Interviewer: The target is a bacterial phosphoribosylglycinamide formyltransferase: MCSVLQRRVPPRIVVLASGNGSNFEAIVNAARSGELSAEIQMLLVDRNCYAIERAKKLQIPWERLEKPWAESLKKRLEELNPDLVVLAGFMRILPAEIVERWKWKIVNIHPSLLPAFPGTHAIEKAYEYGVKVTGITIHFVDEGVDTGPIIFQKAVEIKKDWSLERLEEEIHKIEHRYYPLVIQKVLEGKWKIEGRRVILEEDIG

The starting design is an 81-residue minibinder: MDGYVTREEWRRLSPEERIRVLIEMFLAPNPGLRFMSPEEREILFRVLENWFDDDEDFWEPEDREVIREARERLRRRYLGR

In silico complex, binder last:
Amino acid sequence: MCSVLQRRVPPRIVVLASGNGSNFEAIVNAARSGELSAEIQMLLVDRNCYAIERAKKLQIPWERLEKPWAESLKKRLEELNPDLVVLAGFMRILPAEIVERWKWKIVNIHPSLLPAFPGTHAIEKAYEYGVKVTGITIHFVDEGVDTGPIIFQKAVEIKKDWSLERLEEEIHKIEHRYYPLVIQKVLEGKWKIEGRRVILEEDIG
Amino acid sequence: MDGYVTREEWRRLSPEERIRVLIEMFLAPNPGLRFMSPEEREILFRVLENWFDDDEDFWEPEDREVIREARERLRRRYLGR
Repeated sequence: MCSVLQRRVPPRIVVLASGNGSNFEAIVNAARSGELSAEIQMLLVDRNCYAIERAKKLQIPWERLEKPWAESLKKRLEELNPDLVVLAGFMRILPAEIVERWKWKIVNIHPSLLPAFPGTHAIEKAYEYGVKVTGITIHFVDEGVDTGPIIFQKAVEIKKDWSLERLEEEIHKIEHRYYPLVIQKVLEGKWKIEGRRVILEEDIG
Repeated sequence: MDGYVTREEWRRLSPEERIRVLIEMFLAPNPGLRFMSPEEREILFRVLENWFDDDEDFWEPEDREVIREARERLRRRYLGR
């Protein structure tokens, strides 16, 4: 008898956030629609923040990391054993020990075209500097701030009549659209790293 | 106060500068407030009431007034109160 009942266990991700959590919600929505083939295992937060309210509404397990947060994070990641750790507005710098243990399994999204405008307030800094093009960067996390190998970038042309608020709106739209797509490609494993260059075997559109 | 200010830097700031730092500490991880519904924003500002408690070992008793003022400015700007 040849009964082929194949159960694919979807890859599991853990999302880290410190605040609003809008990218976390976009990722959950993408998983539920089937655009992202992954299980959202848990939301971990380092403080009482609005992302918790999103997790409650979306019925995603969540925990606030106990202080000291870095030791708690290390322990919880080992227990949860995710296939990918997704930073979505997580404001803490990950300890080198965690980065090394989870090498190539931690991704982050940043609202500029790195290496331009690293750090906080990148959208405002780009707008006030007067650049004509900005965008988003999705990258693997290394020991630095916004310095890891870049996986994907999406440019946004800033129109002459845009306010800062309009630019923020456009940036958030492309973050919510592309972060789940890039996470999907990373989880598929069809990529390689040559030096600092991450090469996806398939384009993201 | 990861990436914002050291204790020495904080103590050199004027009250107005301290308020601006506190406002930015809240805004940095909370982008897109204007795109949330009024109901969602109300929930976020209930979270704001305890936002700075996670840094309580950094605050001194005199910081209570600037923390209260930062919360009030955020409420006024985004809730109209």

Where do they meet?

Designer: Mostly on target loops, around Gly19 and Asn20, Arg47 to Cys49, Met91 and His121. Helical Tyr50 and Glu53 take part, as does a helix running through Glu165 to His172. The binder uses its second and third helices and the loop between them. None of these designs has been made or assayed, so every structure and binding effect is a prediction.

Interviewer: The first trial is p.Glu24His. This binder glutamate, in helix 2, hydrogen-bonds to target His121 and rests against it. What happens?

Designer: Predicted affinity is lower, so the starting design remains the incumbent, our best so far. Histidine keeps both interactions, leaving the contacts unable to explain the loss.

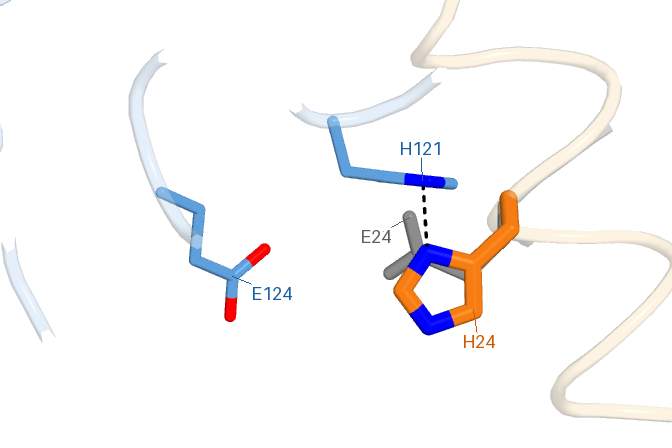
The binder's p.Glu24His beside target His121 and Glu124, with the old side chain gray, the new one orange and target residues blue. Dashes in these pictures mark polar contacts in a single prediction; some don't hold up in repeat predictions, and the text doesn't count them.

Interviewer: And p.Ala28Tyr? That helix 2 alanine only grazes target Met91, Thr120 and His121.

Designer: It is predicted to be tolerated, with no clear gain, and is not kept. The ring lies against Met91 and Thr120. Binder Met25 also reaches Met91, while Pro29 trades it for Gly19, and binder Gly3 forms a backbone hydrogen bond with target Ile93. The packing may be more rearranged than strengthened.

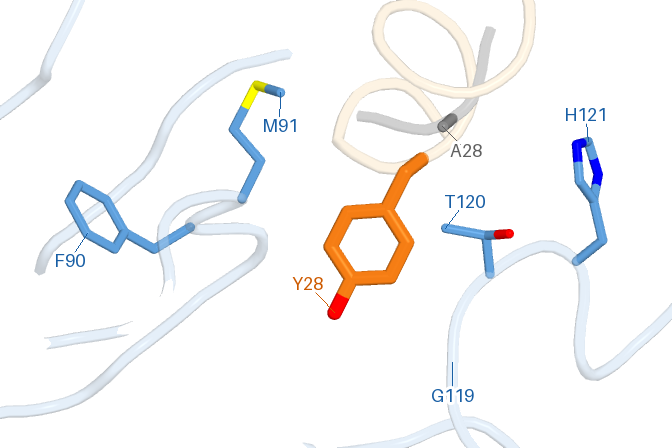
The p.Ala28Tyr site with target Phe90, Met91, Gly119, Thr120 and His121.

Interviewer: Next door is p.Pro29Ala. The proline sits against target Ser18 and Met91 and shares a backbone hydrogen bond with Asn20.

Designer: This mutation is predicted to improve binding and becomes the incumbent. Alanine gives up the packing but keeps the hydrogen bond. Perhaps that bond is what matters, and removing the rigid ring lets the helix settle more comfortably.

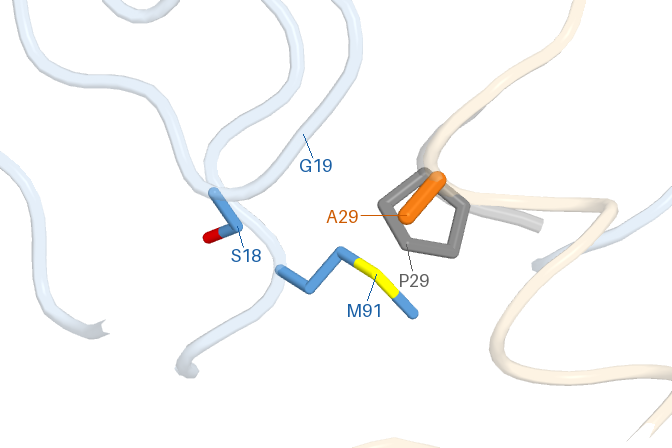
The p.Pro29Ala site with target Ser18, Gly19 and Met91.

Interviewer: What about p.Met36Ile, in the connecting loop, where methionine leans on target Tyr50?

Designer: Predicted binding is reduced, so methionine stays. Isoleucine loses Tyr50 and merely brushes Asn20. Binder Trp51 also leaves target Cys49, although Ala29 picks up Ser18. A shorter, branched side chain probably cannot reach the ring as flexible methionine does.

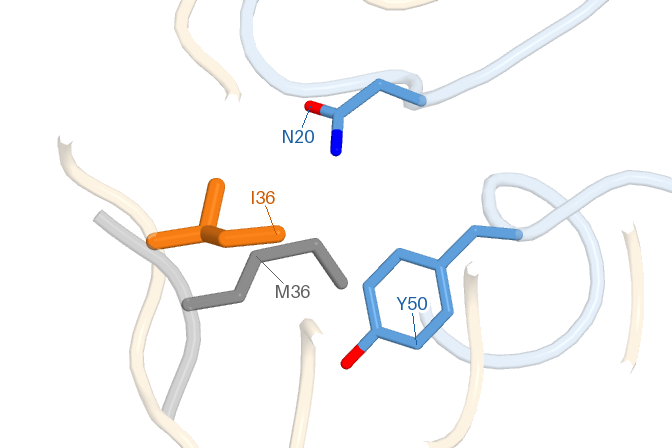
The p.Met36Ile site with target Asn20 and Tyr50.

Interviewer: In the same loop comes p.Leu33Ile. This leucine has no lasting contact with the target.

Designer: Predicted affinity is higher, and Ile33 joins Ala29 in the incumbent. Isoleucine makes no lasting contact either, though binder Asp2 gains a hydrogen bond to target Trp69. The effect may be indirect, with branching near the backbone shaping the loop, but the contacts do not settle it.

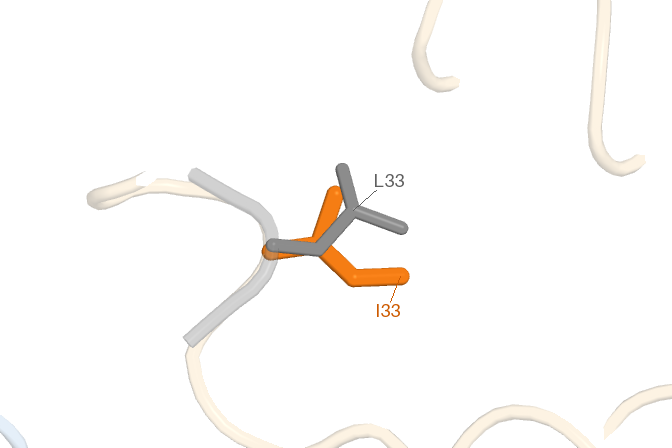
The p.Leu33Ile site, with no target residue near enough to draw.

Interviewer: How does p.Val47Gln fare? The valine, in helix 3, nestles against target Cys49.

Designer: It is predicted to impair binding and is dropped. Glutamine still touches Cys49 and hydrogen-bonds to the backbone of Cys49 and Tyr50. Elsewhere, binder Asp53 gains a backbone hydrogen bond to target Lys67, and Asp2 loses Trp69. Burying an amide means stripping off its water, a cost the new bonds may not repay.

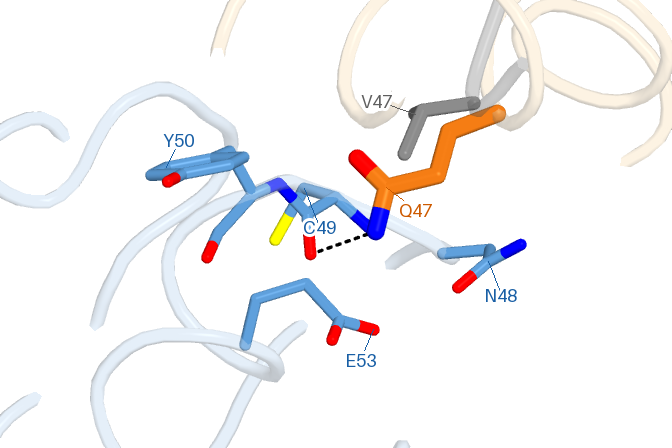
The p.Val47Gln site with target Asn48, Cys49, Tyr50 and Glu53.

Interviewer: Further along helix 3, p.Asp55Asn replaces an aspartate that forms salt bridges with target Arg47 and Arg92.

Designer: The mutant is predicted to bind worse, so aspartate stays. Asparagine keeps only a hydrogen bond to Arg47. Binder Ala29 gains packing with Met91, and Trp51 a hydrogen bond to the Ser18 backbone. The shapes are so similar that the missing negative charge is the likely cause.

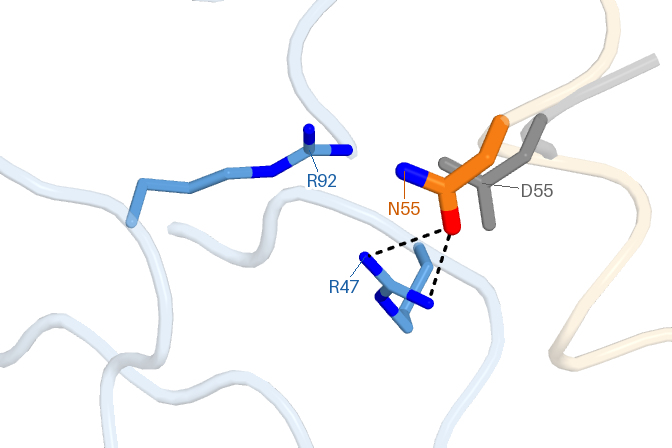
The p.Asp55Asn site with target Arg47 and Arg92.

Interviewer: Back in helix 2, what does p.Met25Gln do? The methionine only skims target Arg47.

Designer: It is predicted to be advantageous and is carried forward with Ala29 and Ile33. Glutamine is just as lightly engaged, and contacts disappear elsewhere: binder Asp2 with Trp69, Tyr4 with Met91, and Asp55 with Arg92. None of that explains a gain. A polar side chain may simply suit the neighborhood of a charged arginine.

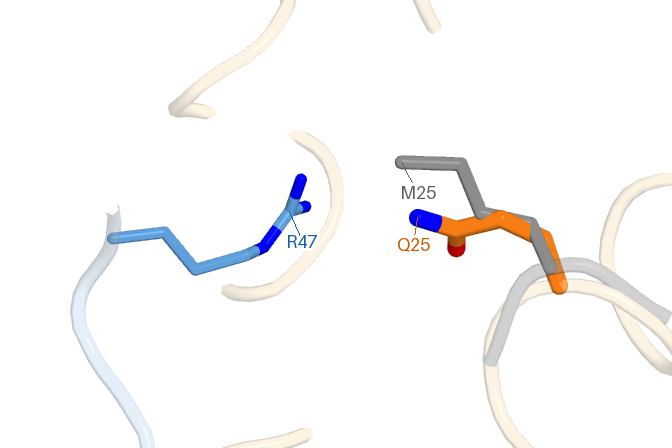
The p.Met25Gln site with target Arg47.

Interviewer: Then p.Leu27Asp, at a helix 2 leucine in glancing contact with target His121?

Designer: That one is predicted to be damaging, and leucine remains. Aspartate is equally marginal to His121, so the cause may lie within the binder. Aspartate favors helices less than leucine and cannot replace its hydrophobic packing.

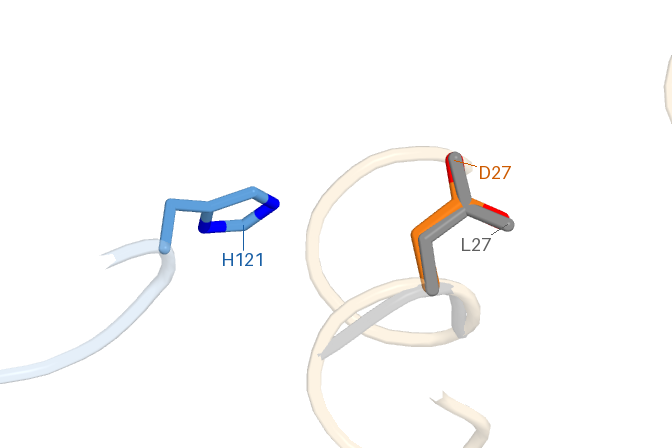
The p.Leu27Asp site with target His121.

Interviewer: Near the binder's N-terminus is p.Asp2Glu. In the incumbent, this loop aspartate hardly reaches target Arg92.

Designer: Predicted binding is essentially unchanged, and the incumbent stands. The longer glutamate makes a salt bridge with Arg92 and a hydrogen bond to Trp69. Such bonds from a presumably mobile chain end may be worth little.

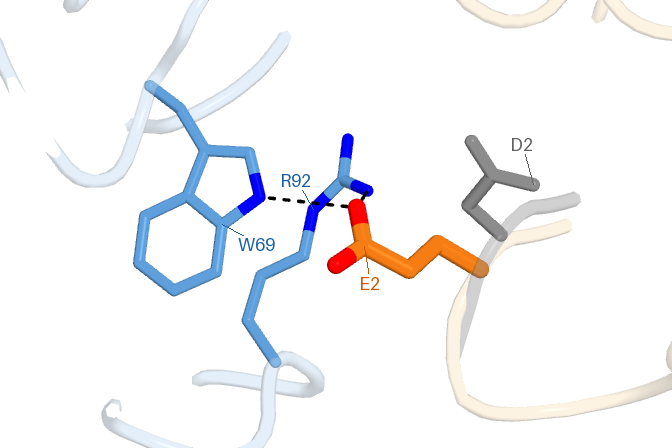
The p.Asp2Glu site with target Trp69 and Arg92.

Interviewer: Now p.Val47Gln returns, this time with Gln25 present. The valine still rests on target Cys49.

Designer: Predicted affinity is much lower, and valine is retained. Glutamine again touches Cys49 and bonds to the backbone of Cys49 and Tyr50. Losses in both backgrounds suggest a preference for a compact nonpolar residue, though the contacts do not show why this loss is larger.

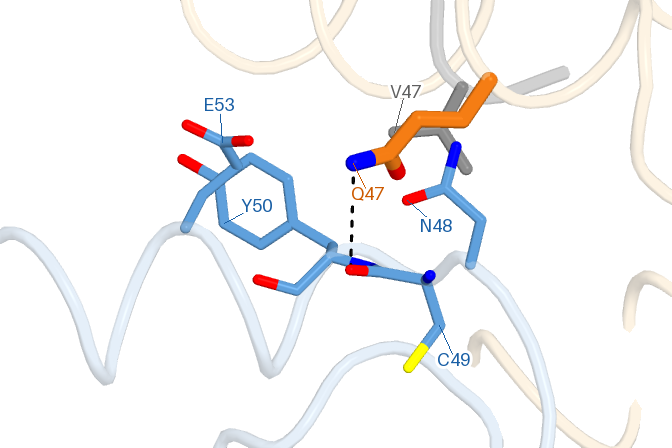
The p.Val47Gln site in the Gln25 background, with target Asn48, Cys49, Tyr50 and Glu53.

Interviewer: What of p.Pro31Gly? This loop proline lies against target His172.

Designer: It is predicted to impair binding severely and is discarded. Glycine makes a backbone hydrogen bond to Asn20, and binder Ala29 touches Met91, but the packing against His172 is gone. Proline probably supplies both a contact surface and a stiff loop, and glycine offers neither.

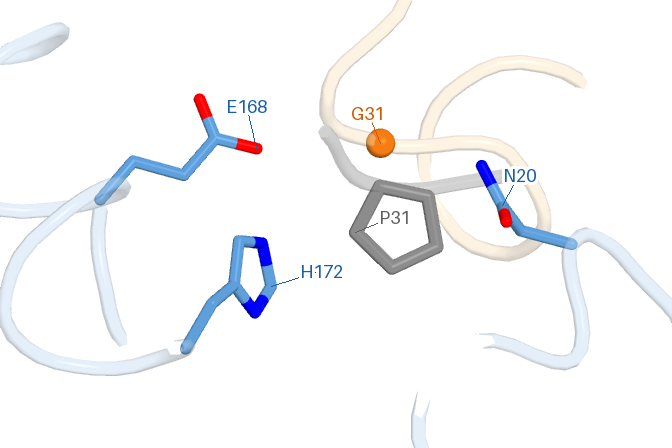
The p.Pro31Gly site with target Asn20, Glu168 and His172.

Interviewer: Consider p.Asp54Gln in helix 3. The aspartate touches target Arg47, pairs with Arg64, and makes backbone-mediated hydrogen bonds with Asn48 and Lys67.

Designer: Predicted affinity is about level, so the incumbent holds. Glutamine loses the Arg64 salt bridge, keeps the rest and adds packing against Asn48. Either that packing compensates or the charge contributes little here.

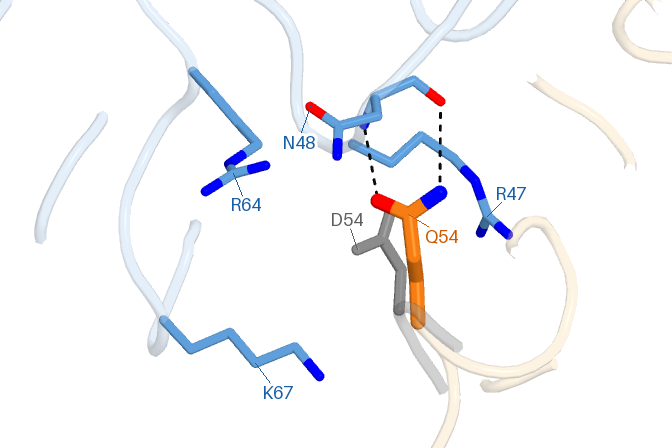
The p.Asp54Gln site with target Arg47, Asn48, Arg64 and Lys67.

Interviewer: And p.Glu24Asn? By now the glutamate's link to target His121 is a backbone hydrogen bond.

Designer: The change is predicted to be tolerated but is not adopted. Asparagine preserves the bond and also nudges up against His121. The negative charge therefore seems dispensable, and the earlier histidine may have suffered from its bulkier ring.

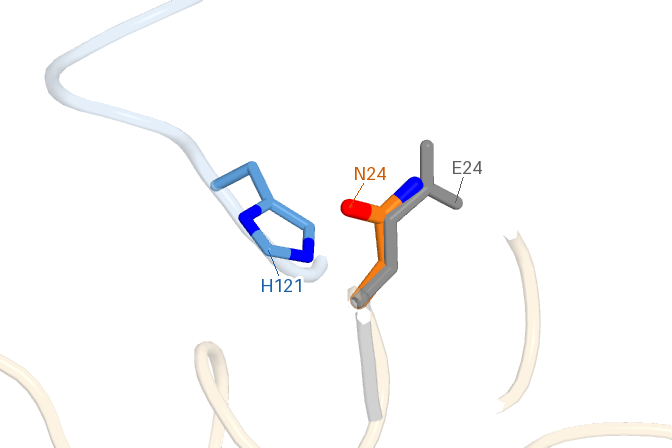
The p.Glu24Asn site with target His121.

Interviewer: In helix 3, p.Glu40Arg replaces a glutamate that has only faint contact with target Tyr50.

Designer: This design is predicted to bind far worse, and glutamate stays. The complex cannot be modelled reliably, so there are no new contacts to interpret. Repulsion from nearby target Arg54 is possible, but that is conjecture.

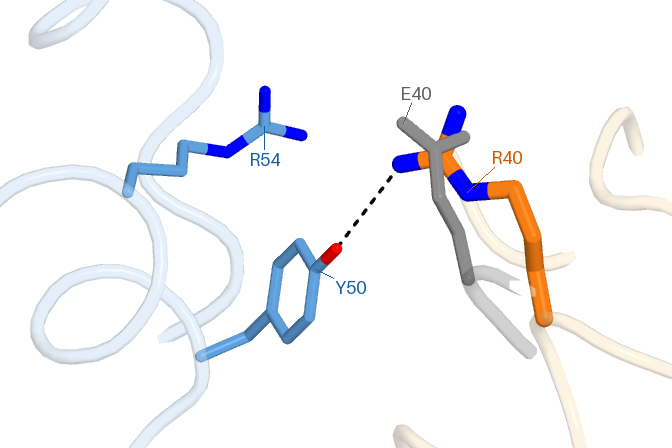
The p.Glu40Arg site with target Tyr50 and Arg54.

Interviewer: How about p.Ile43Ala, a turn along, where isoleucine lies across target Tyr50 and Glu53?

Designer: Predicted binding is about the same, and isoleucine remains in the incumbent. Alanine still meets Tyr50 but loses Glu53, suggesting that the extra bulk adds little.

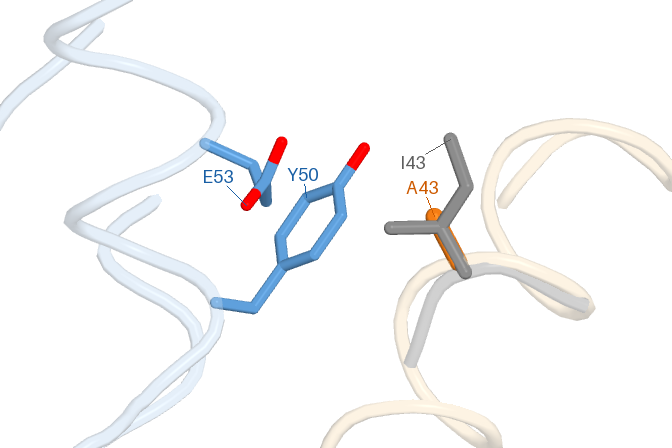
The p.Ile43Ala site with target Tyr50 and Glu53.

Interviewer: And p.Arg34Glu? This loop arginine rests on target Glu165 and forms a salt bridge with it.

Designer: The reversal is predicted to be tolerated, without displacing the incumbent. Glutamate loses those contacts and sits near the like-charged target Glu168, while binder Asp2 gains bonds to Trp69 and Arg92. Those may compensate, or water may screen the charges at this spot.

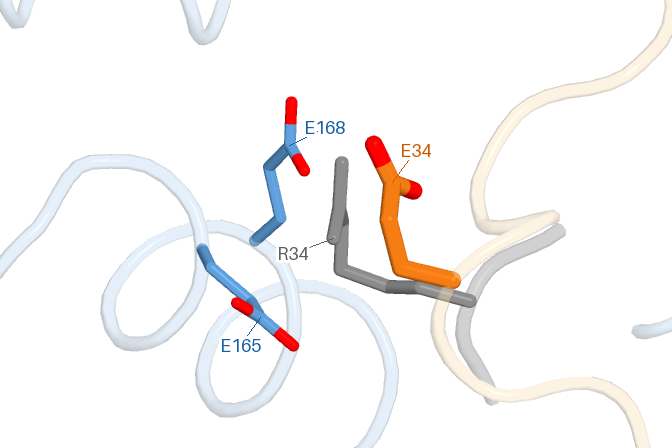
The p.Arg34Glu site with target Glu165 and Glu168.

Interviewer: Which design comes out best overall?

Designer: The one carrying p.Met25Gln + p.Pro29Ala + p.Leu33Ile. It is predicted to bind far better than the start, with a confidently modelled interface, although none of these substitutions adds a direct contact of its own.

Its sequence is: MDGYVTREEWRRLSPEERIRVLIEQFLAANPGIRFMSPEEREILFRVLENWFDDDEDFWEPEDREVIREARERLRRRYLGR

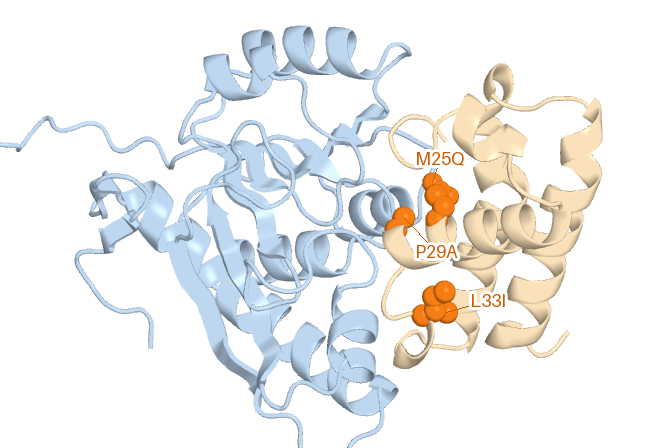
The whole final complex, with the target pale blue, the binder pale orange and side chains that differ from the start as orange spheres.

Interviewer: So what does this target want from a binder?

Designer: The predictions favor nonpolar contacts at defined spots: binder Pro31 against target His172, a long, flexible Met36 against Tyr50, and a compact Val47 against Cys49. They also favor a negative charge at binder position 55, facing target Arg47. Binder Asn30, Phe35 and Trp51 add contacts with Asn20, His172 and Arg47 respectively, but no trial varies them.

Around that core, the models prefer alanine at binder position 29, which keeps its backbone bond to Asn20, along with glutamine at 25, isoleucine at 33 and leucine at 27. Positions 2, 28, 34, 43 and 54 each accept the alternative tried, and 24 accepts asparagine.

The predictions argue most strongly against glycine at 31, arginine at 40 and glutamine at 47, and also against histidine at 24, aspartate at 27, isoleucine at 36 and asparagine at 55. An added hydrogen bond or salt bridge is not, by itself, a reason to expect tighter binding.